# Side-chain swaps in an antibody Fv against a DUF2267 domain-containing protein from Nostocales

Target: MEYEQFLDAASQLPFIPDRETADAAVKAVLGILASKLDEEQAHQLTDNLPEPLNYQRLHSHQARKLPISADEYIAVICEQFKLDDIQASELIQETLRVTKEAVKDKIQELTSRLPADWSALIEAA

Starting Fv, numbered sequentially along each chain: VH: EVHLVESGGGLVQPGRSLRLSCAASGFTFSDYAMHWVRQAPGKGLEWVSDITDTGSRTGYADSVKGRFTVSRDNAKNSLYLQMNSLRGEDTAIYYCAKAARIGGYSSYRIMDVWGQGTTVTVSS VL: DIQMTQSPILLSASVGDRVTITCRASQSVLSFLNWYQQRTNGSPRLLIYAASNLASGVPSRFSGSGSGTDFTLTINSLQPDDEADYYCQQILKSRQLTFGAGTRLEIK

This is the structural model for those sequences.
Amino acid sequence: MEYEQFLDAASQLPFIPDRETADAAVKAVLGILASKLDEEQAHQLTDNLPEPLNYQRLHSHQARKLPISADEYIAVICEQFKLDDIQASELIQETLRVTKEAVKDKIQELTSRLPADWSALIEAA
Amino acid sequence: EVHLVESGGGLVQPGRSLRLSCAASGFTFSDYAMHWVRQAPGKGLEWVSDITDTGSRTGYADSVKGRFTVSRDNAKNSLYLQMNSLRGEDTAIYYCAKAARIGGYSSYRIMDVWGQGTTVTVSS
Amino acid sequence: DIQMTQSPILLSASVGDRVTITCRASQSVLSFLNWYQQRTNGSPRLLIYAASNLASGVPSRFSGSGSGTDFTLTINSLQPDDEADYYCQQILKSRQLTFGAGTRLEIK
């Protein structure tokens, strides 16, 4: 799995205007997900992702590690990229679709340890 | 002003094929994703297929995957549904629907304008 | 797969009434739920998108609420033209976009 596949997926969305925005969006989507996870789960996620999507870049010990709901996740993406809820959900789901291809059967373990709203969002992707 | 007109329905025997068309007017067709939704007699709505604004990606309900093919011709403002290996359970009114515009962009999953439908009857 | 259950199946009410129609998802769909109206011999019409947002051109007597698994469509001050079938649709899981079975609203 190459990083270009993540960028290609995001770039196909009509509200992602260029490759630089796609890069920022992929990192934001996965950075928030990784920050929701504990250290073990974040490693399980990132160990199967291509550079630059590594543990050090994506997992943060900042305030963004506080428990947030799936709706708050979507809201952060809305604000950062000037999107509505549906567009933000499409960006998140498209990025997660490619992520699921990269992590394969490990996604089931990650989903089982998340709150129901997060699991629903990831499973829908 | 936005108008979607389906055509190509009719009576057809099981195992045969039929091609539906949807003619669009009153909007920039090439900017919008499109959907097919069907409604069996006396039943509710069932999503069938979608296609992105450029046609680069398509999606299908499990019940039609492998048998139906959605396509579009943006130069002709037209959406198509090729239906192969038809079954009795495919009997329905088929609607085309336009993705909505939210915040100046097409929203893929919101169907704001629907056509009048075309009827497909699959019967021996 | 996500199943959408609507209730009631049939609702009878008078002009001026406040009516509610409910929709329950078999699993959370967050706020990603639409409502449509379909009059007899008519095409579906979008009423509410993403649980609570009123679609363009829809009268303000229509409103939507809910999140997760439980959603409500409310019609305040029922009008004769509101006689129709009403459908919810989950829009969280692409390639399903599952509709409810419908609620028929009859005007006395």
């Amino acid at each position: 799995m190459e990083y270009e596949q993540f960028l290609d997926a995001a770039s196909q969305l009509p509200f992602i205007p260029d490759r630089e925005t796609a890069d920022a969006a992929v990192k934001a989507v996965l950075g928030i997900l990784a920050s929701k996870l504990d250290e073990e789960q974040a490693h399980q996620l990132t160990d199967n992702l291509p550079e630059p999507l590594n543990y050090q870049r994506l997992h943060s010990h900042q305030a963004r590690k506080l428990p947030i709901s799936a709706d708050e996740y979507i809201a952060v993406i809305c604000e950062q990229f000037k999107l509505d809820d549906i567009q933000a959900s499409e960006l998140i789901q498209e990025t997660l679709r490619v992520t699921k291809e990269a992590v394969k059967d490990k996604i089931q373990e990650l989903t089982s340890r998340l709150p129901a709203d997060w699991s629903a969002l990831i499973e829908a992707a | 002003e936005v108008h979607l007109v389906e055509s190509g329905g009719g009576l057809v025997q099981p195992g045969r094929s039929l091609r539906l068309s949807c003619a669009a007017s009153g909007f920039t067709f090439s900017d919008y994703a499109m959907h097919w939704v069907r409604q069996a007699p006396g039943k509710g709505l069932e999503w069938v297929s979608d296609i992105t604004d450029t046609g680069s990606r398509t999606g299908y309900a499990d019940s039609v995957k492998g048998r139906f093919t959605v396509s579009r011709d943006n130069a002709k403002n037209s959406l198509y549904l090729q239906m192969n290996s038809l079954r009795g359970e495919d009997t329905a009114i088929y609607y085309c629907a336009k993705a909505a515009r939210i915040g100046g962009y097409s929203s893929y999953r919101i169907m704001d304008v629907w056509g009048q439908g075309t009827t497909v009857t699959v019967s021996s | 797969d996500i199943q959408m259950t609507q209730s009631p199946i049939l609702l009878s009410a008078s002009v001026g009434d406040r009516v509610t129609i409910t929709c329950r998802a078999s699993q959370s769909v967050l706020s990603f739920l639409n409502w449509y109206q379909q009059r007899t011999n008519g095409s579906p019409r979008l009423l509410i998108y993403a649980a609570s947002n009123l679609a363009s051109g829809v009268p303000s007597r229509f409103s939507g609420s809910g999140s997760g698994t439980d959603f409500t469509l409310t019609i305040n001050s029922l009008q004769p033209d509101d006689e129709a079938d009403y459908y919810c649709q989950q829009i969280l899981k692409s390639r399903q976009l599952t509709f409810g079975a419908g609620t028929r609203l009859e005007i006395k």

All structures and outcomes here are computed predictions, not measurements.

## Heavy-chain G103F

Heavy-chain G103F modifies the starting design, our first template, and predicted affinity falls. This CDR-H3 glycine makes no stable target contact, and the variant cannot be placed reliably on the target. A rigid aromatic ring may fit poorly here, though the contacts offer no explanation.

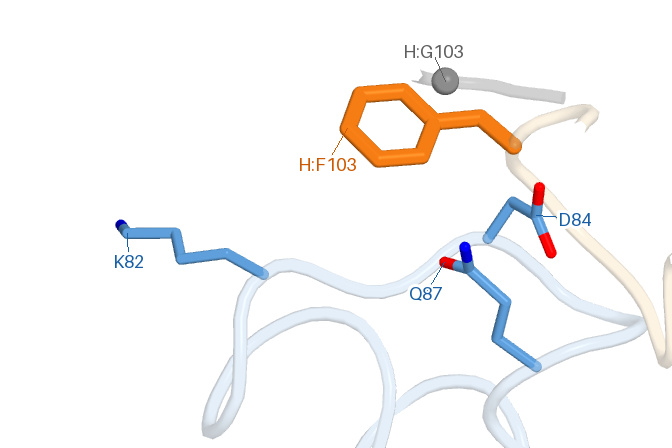
Heavy-chain G103F, overlaid on the template's pose near target K82, D84 and Q87, with the old side chain gray, the new one orange and target residues blue. Dashes in these pictures mark polar contacts in a single prediction; the discussion ignores those that don't recur across predictions.

## Heavy-chain D53E/S107D/R109A

Heavy-chain D53E/S107D/R109A makes the Fv bind worse in the prediction. In the template, D53 grazes target P14, S107 grazes target I86 and E90, and R109 hydrogen-bonds to target Q93. The variant's pose is uncertain. Alanine cannot supply that bond, and aspartate may repel target E90, but neither effect is isolated.

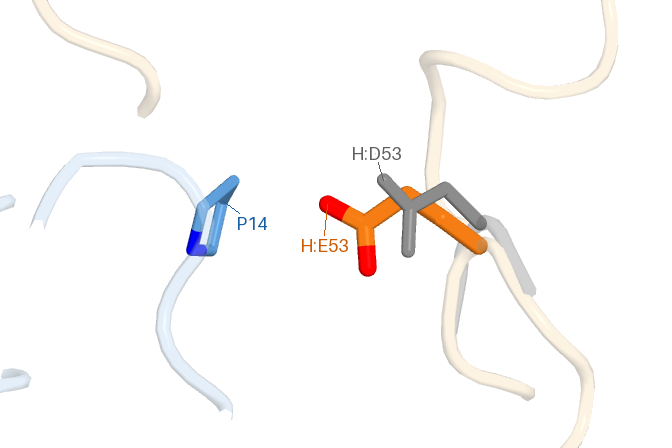
Heavy-chain D53E, overlaid on the template's pose beside target P14.

## Heavy-chain D53Y and light-chain F32L

Introducing heavy-chain D53Y and light-chain F32L lowers predicted affinity. Heavy-chain D53 is marginal to the interface, whereas light-chain F32, in CDR-L1, rests against target I74, D85, I86 and S89. No dependable pose emerges. Leucine may cover this patch less well than a flat ring, although the tyrosine could also be responsible.

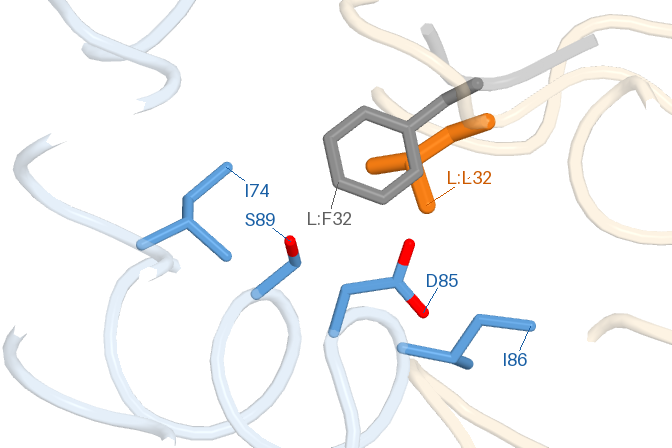
Light-chain F32L with target I74, D85, I86 and S89.

## Heavy-chain R57L and light-chain L92F

If you make heavy-chain R57L and light-chain L92F, predicted binding goes down. Heavy-chain R57 forms a salt bridge with target E94, despite lying near the positive target R97. Light-chain L92 nestles against target A120 and A124 while its backbone hydrogen-bonds to target Q93. With the new pose unresolved, both the loss of charge and the added bulk are plausible causes.

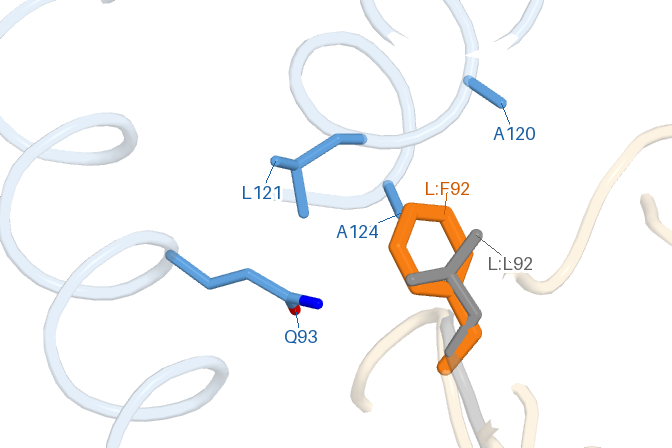
Light-chain L92F, overlaid on the template's pose among target Q93, A120, L121 and A124.

## Light-chain K93S

The light-chain K93S variant is predicted to bind better and becomes the template. Lysine and serine both touch target A124, so the contacts do not explain the gain. A short, neutral side chain may simply be easier to accommodate beside the target's C-terminus.

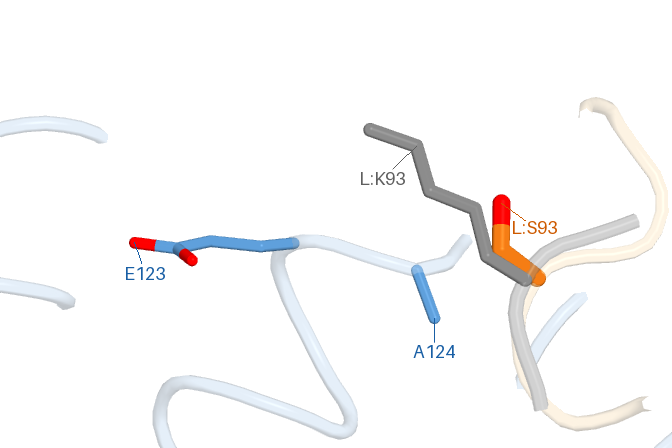
Light-chain K93S beside target E123 and A124.

## Heavy-chain R57K/R109Y and light-chain S93M

Heavy-chain R57K/R109Y with light-chain S93M severely compromises predicted affinity, leaving no trustworthy pose. The swaps replace the arginines that bond to target E94 and Q93 and enlarge the serine against target A124. Lysine retains the charge but lacks arginine's reach and planar array of hydrogen-bond donors. Any of the three changes could account for the drop.

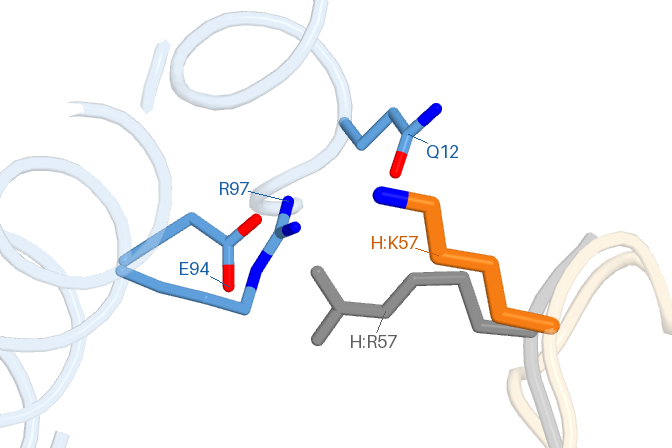
Heavy-chain R57K, overlaid on the template's pose near target Q12, E94 and R97.

## Heavy-chain Y105E/Y108P

With heavy-chain Y105E/Y108P, predicted affinity falls sharply. In the template's CDR-H3, Y105 lies against target P14, F15 and Q87, and the Y108 backbone hydrogen-bonds to target E90. The variant has no settled pose, but chemistry suggests two problems: glutamate is a poor partner for proline and phenylalanine rings, and proline has no backbone NH to donate.

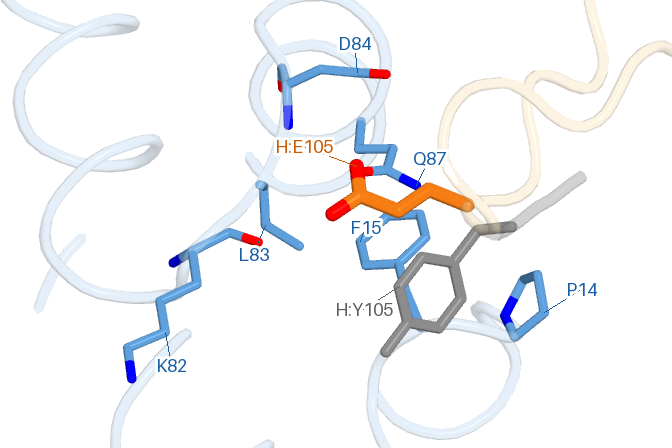
Heavy-chain Y105E, overlaid on the template's pose near target P14, F15, K82, L83, D84 and Q87.

## Heavy-chain S56W

Heavy-chain S56W makes the Fv bind far worse in the model. The CDR-H2 serine only brushes target Q12, and with tryptophan the Fv is no longer reliably positioned. The large ring probably crowds the target or disturbs the loop carrying heavy-chain R57. A faint contact need not mean spare room.

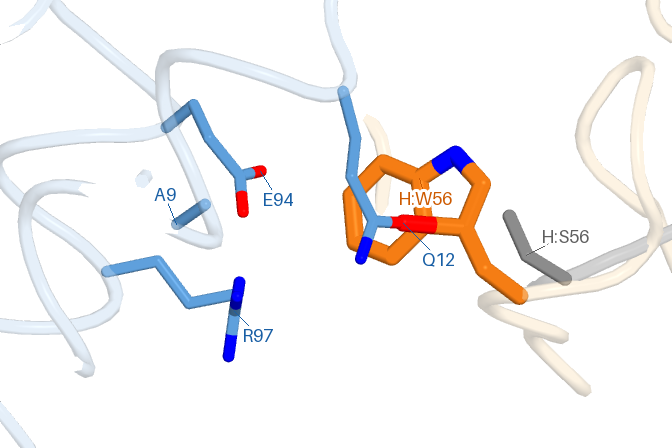
Heavy-chain S56W near target A9, Q12, E94 and R97.

## Light-chain L92Y

Introducing light-chain L92Y greatly lowers predicted affinity and leaves the pose uncertain. This time the CDR-L3 leucine is changed alone. Together with the earlier phenylalanine design, the result suggests that the surface at target A120 and A124 suits a compact aliphatic group better than an aromatic ring, which might also displace the backbone bond to target Q93.

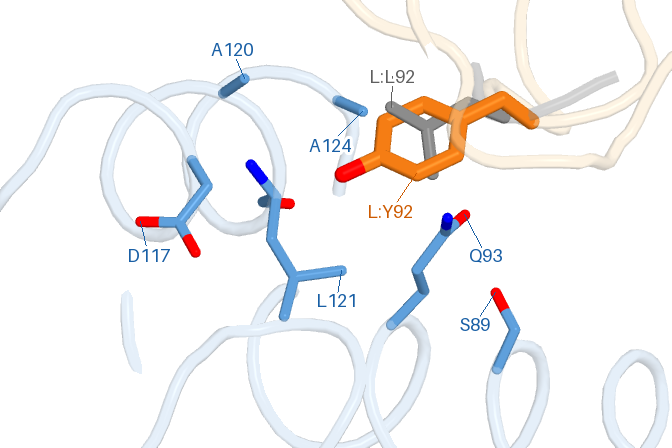
Light-chain L92Y among target S89, Q93, D117, A120, L121 and A124.

## Heavy-chain G103N and light-chain S28L

If you make heavy-chain G103N and light-chain S28L, predicted binding goes up substantially, and both swaps enter the template. Heavy-chain N103 hydrogen-bonds to target D84, where glycine had no lasting contact. Light-chain L28 lies against target A116 and D117, whereas serine merely skimmed target A120. Either addition could drive the gain.

Other contacts shift too. Heavy-chain R109 trades its bond to target Q93 for bonds to target S89 and the I86 backbone, and light-chain Y49 replaces light-chain F32 against target I86.

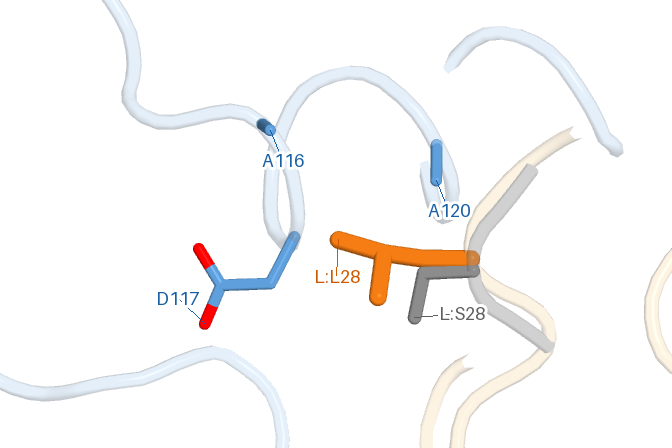
Light-chain S28L near target A116, D117 and A120.

## Heavy-chain N103E and light-chain S93V/R95L

The variant with heavy-chain N103E and light-chain S93V/R95L is predicted to bind far worse and is dropped. In the template, heavy-chain N103 bonds to target D84, and light-chain S93 to the target A124 backbone. Light-chain R95 bonds to the backbone of target E123 and A125, despite the like charge of target K100 nearby. No reliable pose remains. Glutamate may repel target D84, and the two aliphatic side chains cannot hydrogen-bond, but these effects cannot be separated.

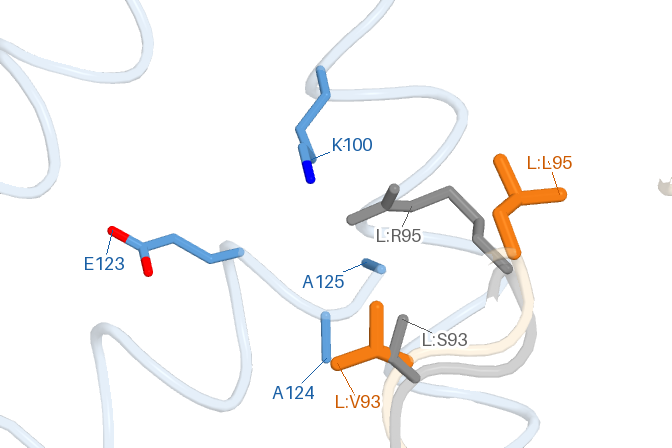
Light-chain S93V/R95L, overlaid on the template's pose near target K100, E123, A124 and A125.

## Heavy-chain S56G/Y108N and light-chain Y49Q

Heavy-chain S56G/Y108N with light-chain Y49Q boosts predicted affinity, and all three swaps are carried forward. Yet each gives up contact. Heavy-chain G56 loses the hydrogen bond that serine makes to target Q12 in the outgoing template, heavy-chain N108 only grazes target E90 where tyrosine packed, and the light-chain framework residue Q49 no longer holds target I86.

The gains appear elsewhere. Heavy-chain I102 now meets target D84 and makes a backbone hydrogen bond to target Q87, while heavy-chain N103 bonds to the target K82 backbone. Meanwhile, heavy-chain R109 loses its bonds to target I86 and S89, and light-chain L92 leaves target L121. Smaller side chains may let CDR-H3 settle more favorably, though no single swap can be credited.

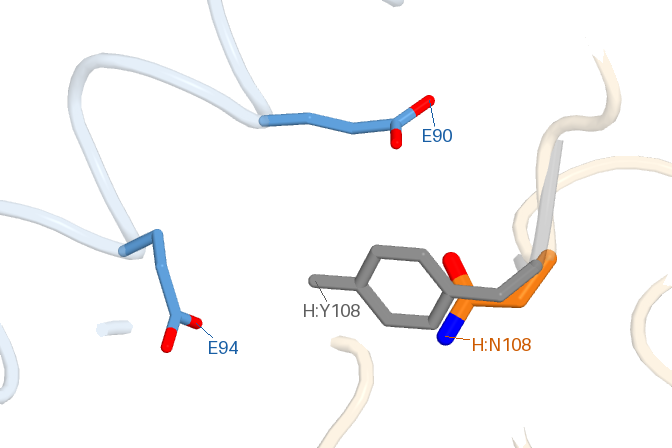
Heavy-chain Y108N near target E90 and E94.

## Heavy-chain T54R

With heavy-chain T54R, predicted affinity holds about steady, and the template is unchanged. Threonine scarcely reaches target Q12, while arginine hydrogen-bonds to the target S11 backbone, and heavy-chain R57 gains contact with target R97. The new bond may only repay the cost of ordering a long, flexible side chain.

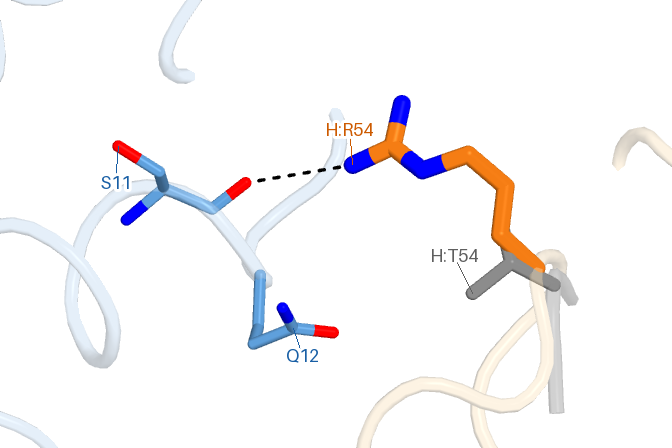
Heavy-chain T54R beside target S11 and Q12.

## Light-chain L28S/F32L

Light-chain L28S/F32L makes the Fv bind much worse in the prediction. Restoring serine gives up target A116 and D117 for a glancing touch on target A120. Light-chain L32 keeps target I86 and S89 but misses target I74 and D85. Heavy-chain N103 and R57 also lose contacts, and new packing by light-chain I91 and L92 does not compensate. Broad CDR-L1 coverage appears valuable, although each swap's share is unknown.

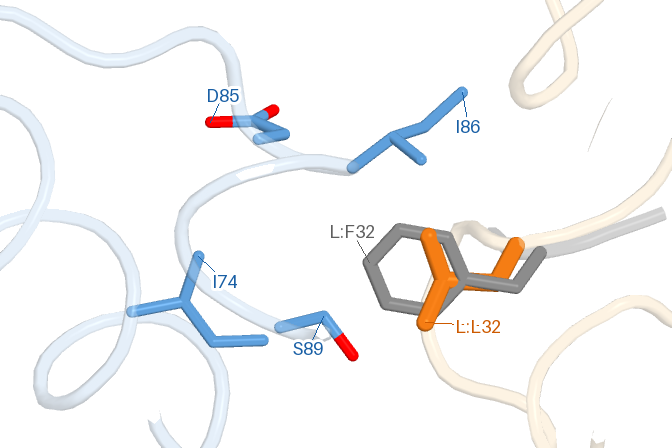
Light-chain F32L against target I74, D85, I86 and S89.

## Heavy-chain N103K

Introducing heavy-chain N103K leaves predicted affinity about the same, so the template keeps asparagine. Its hydrogen bonds to target Q87 and the K82 backbone give way to lysine packing against target L83 and D84. The positive charge may suit that aspartate, offsetting the lost bonds. Because this long side chain is tolerated, size alone is unlikely to explain the earlier phenylalanine result.

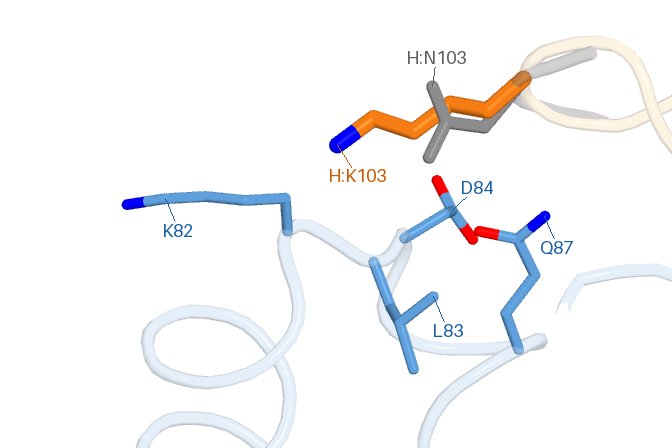
Heavy-chain N103K near target K82, L83, D84 and Q87.

## What the predictions favor

The best design carries heavy-chain S56G/G103N/Y108N and light-chain S28L/Y49Q/K93S. It has a confidently modelled interface and is predicted to bind far better than the starting Fv.

Final sequences: VH: EVHLVESGGGLVQPGRSLRLSCAASGFTFSDYAMHWVRQAPGKGLEWVSDITDTGGRTGYADSVKGRFTVSRDNAKNSLYLQMNSLRGEDTAIYYCAKAARINGYSSNRIMDVWGQGTTVTVSS VL: DIQMTQSPILLSASVGDRVTITCRASQLVLSFLNWYQQRTNGSPRLLIQAASNLASGVPSRFSGSGSGTDFTLTINSLQPDDEADYYCQQILSSRQLTFGAGTRLEIK

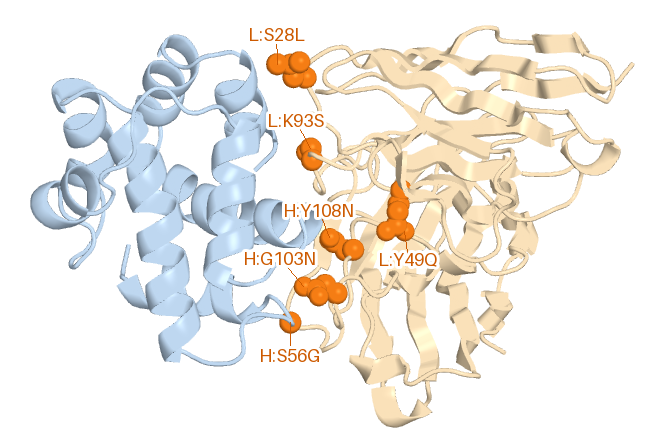
The final complex, with the target pale blue, the Fv pale orange and side chains that differ from the start as orange spheres.

The predictions favor nonpolar coverage of the target's helices: light-chain F32 and heavy-chain I102 and I110 around target I86, light-chain L28 at target A116 and D117, and light-chain L92 at target A120 and A124. The heavy-chain Y105 ring covers target P14 and F15.

Polar contacts surround this packing. Heavy-chain R57 pairs with target E94, S107 bonds to target E90, and R109 to target Q93. Light-chain S93 and R95 hold the target's C-terminal backbone. Heavy-chain 103 accepts asparagine or lysine beside target K82 to Q87.

The clearest things to avoid, each tested alone, are tryptophan at heavy-chain 56, phenylalanine at heavy-chain 103 and tyrosine at light-chain 92. Combined swaps argue more tentatively against replacing the interface arginines, shrinking light-chain F32, or placing acidic side chains near target D84 and E90.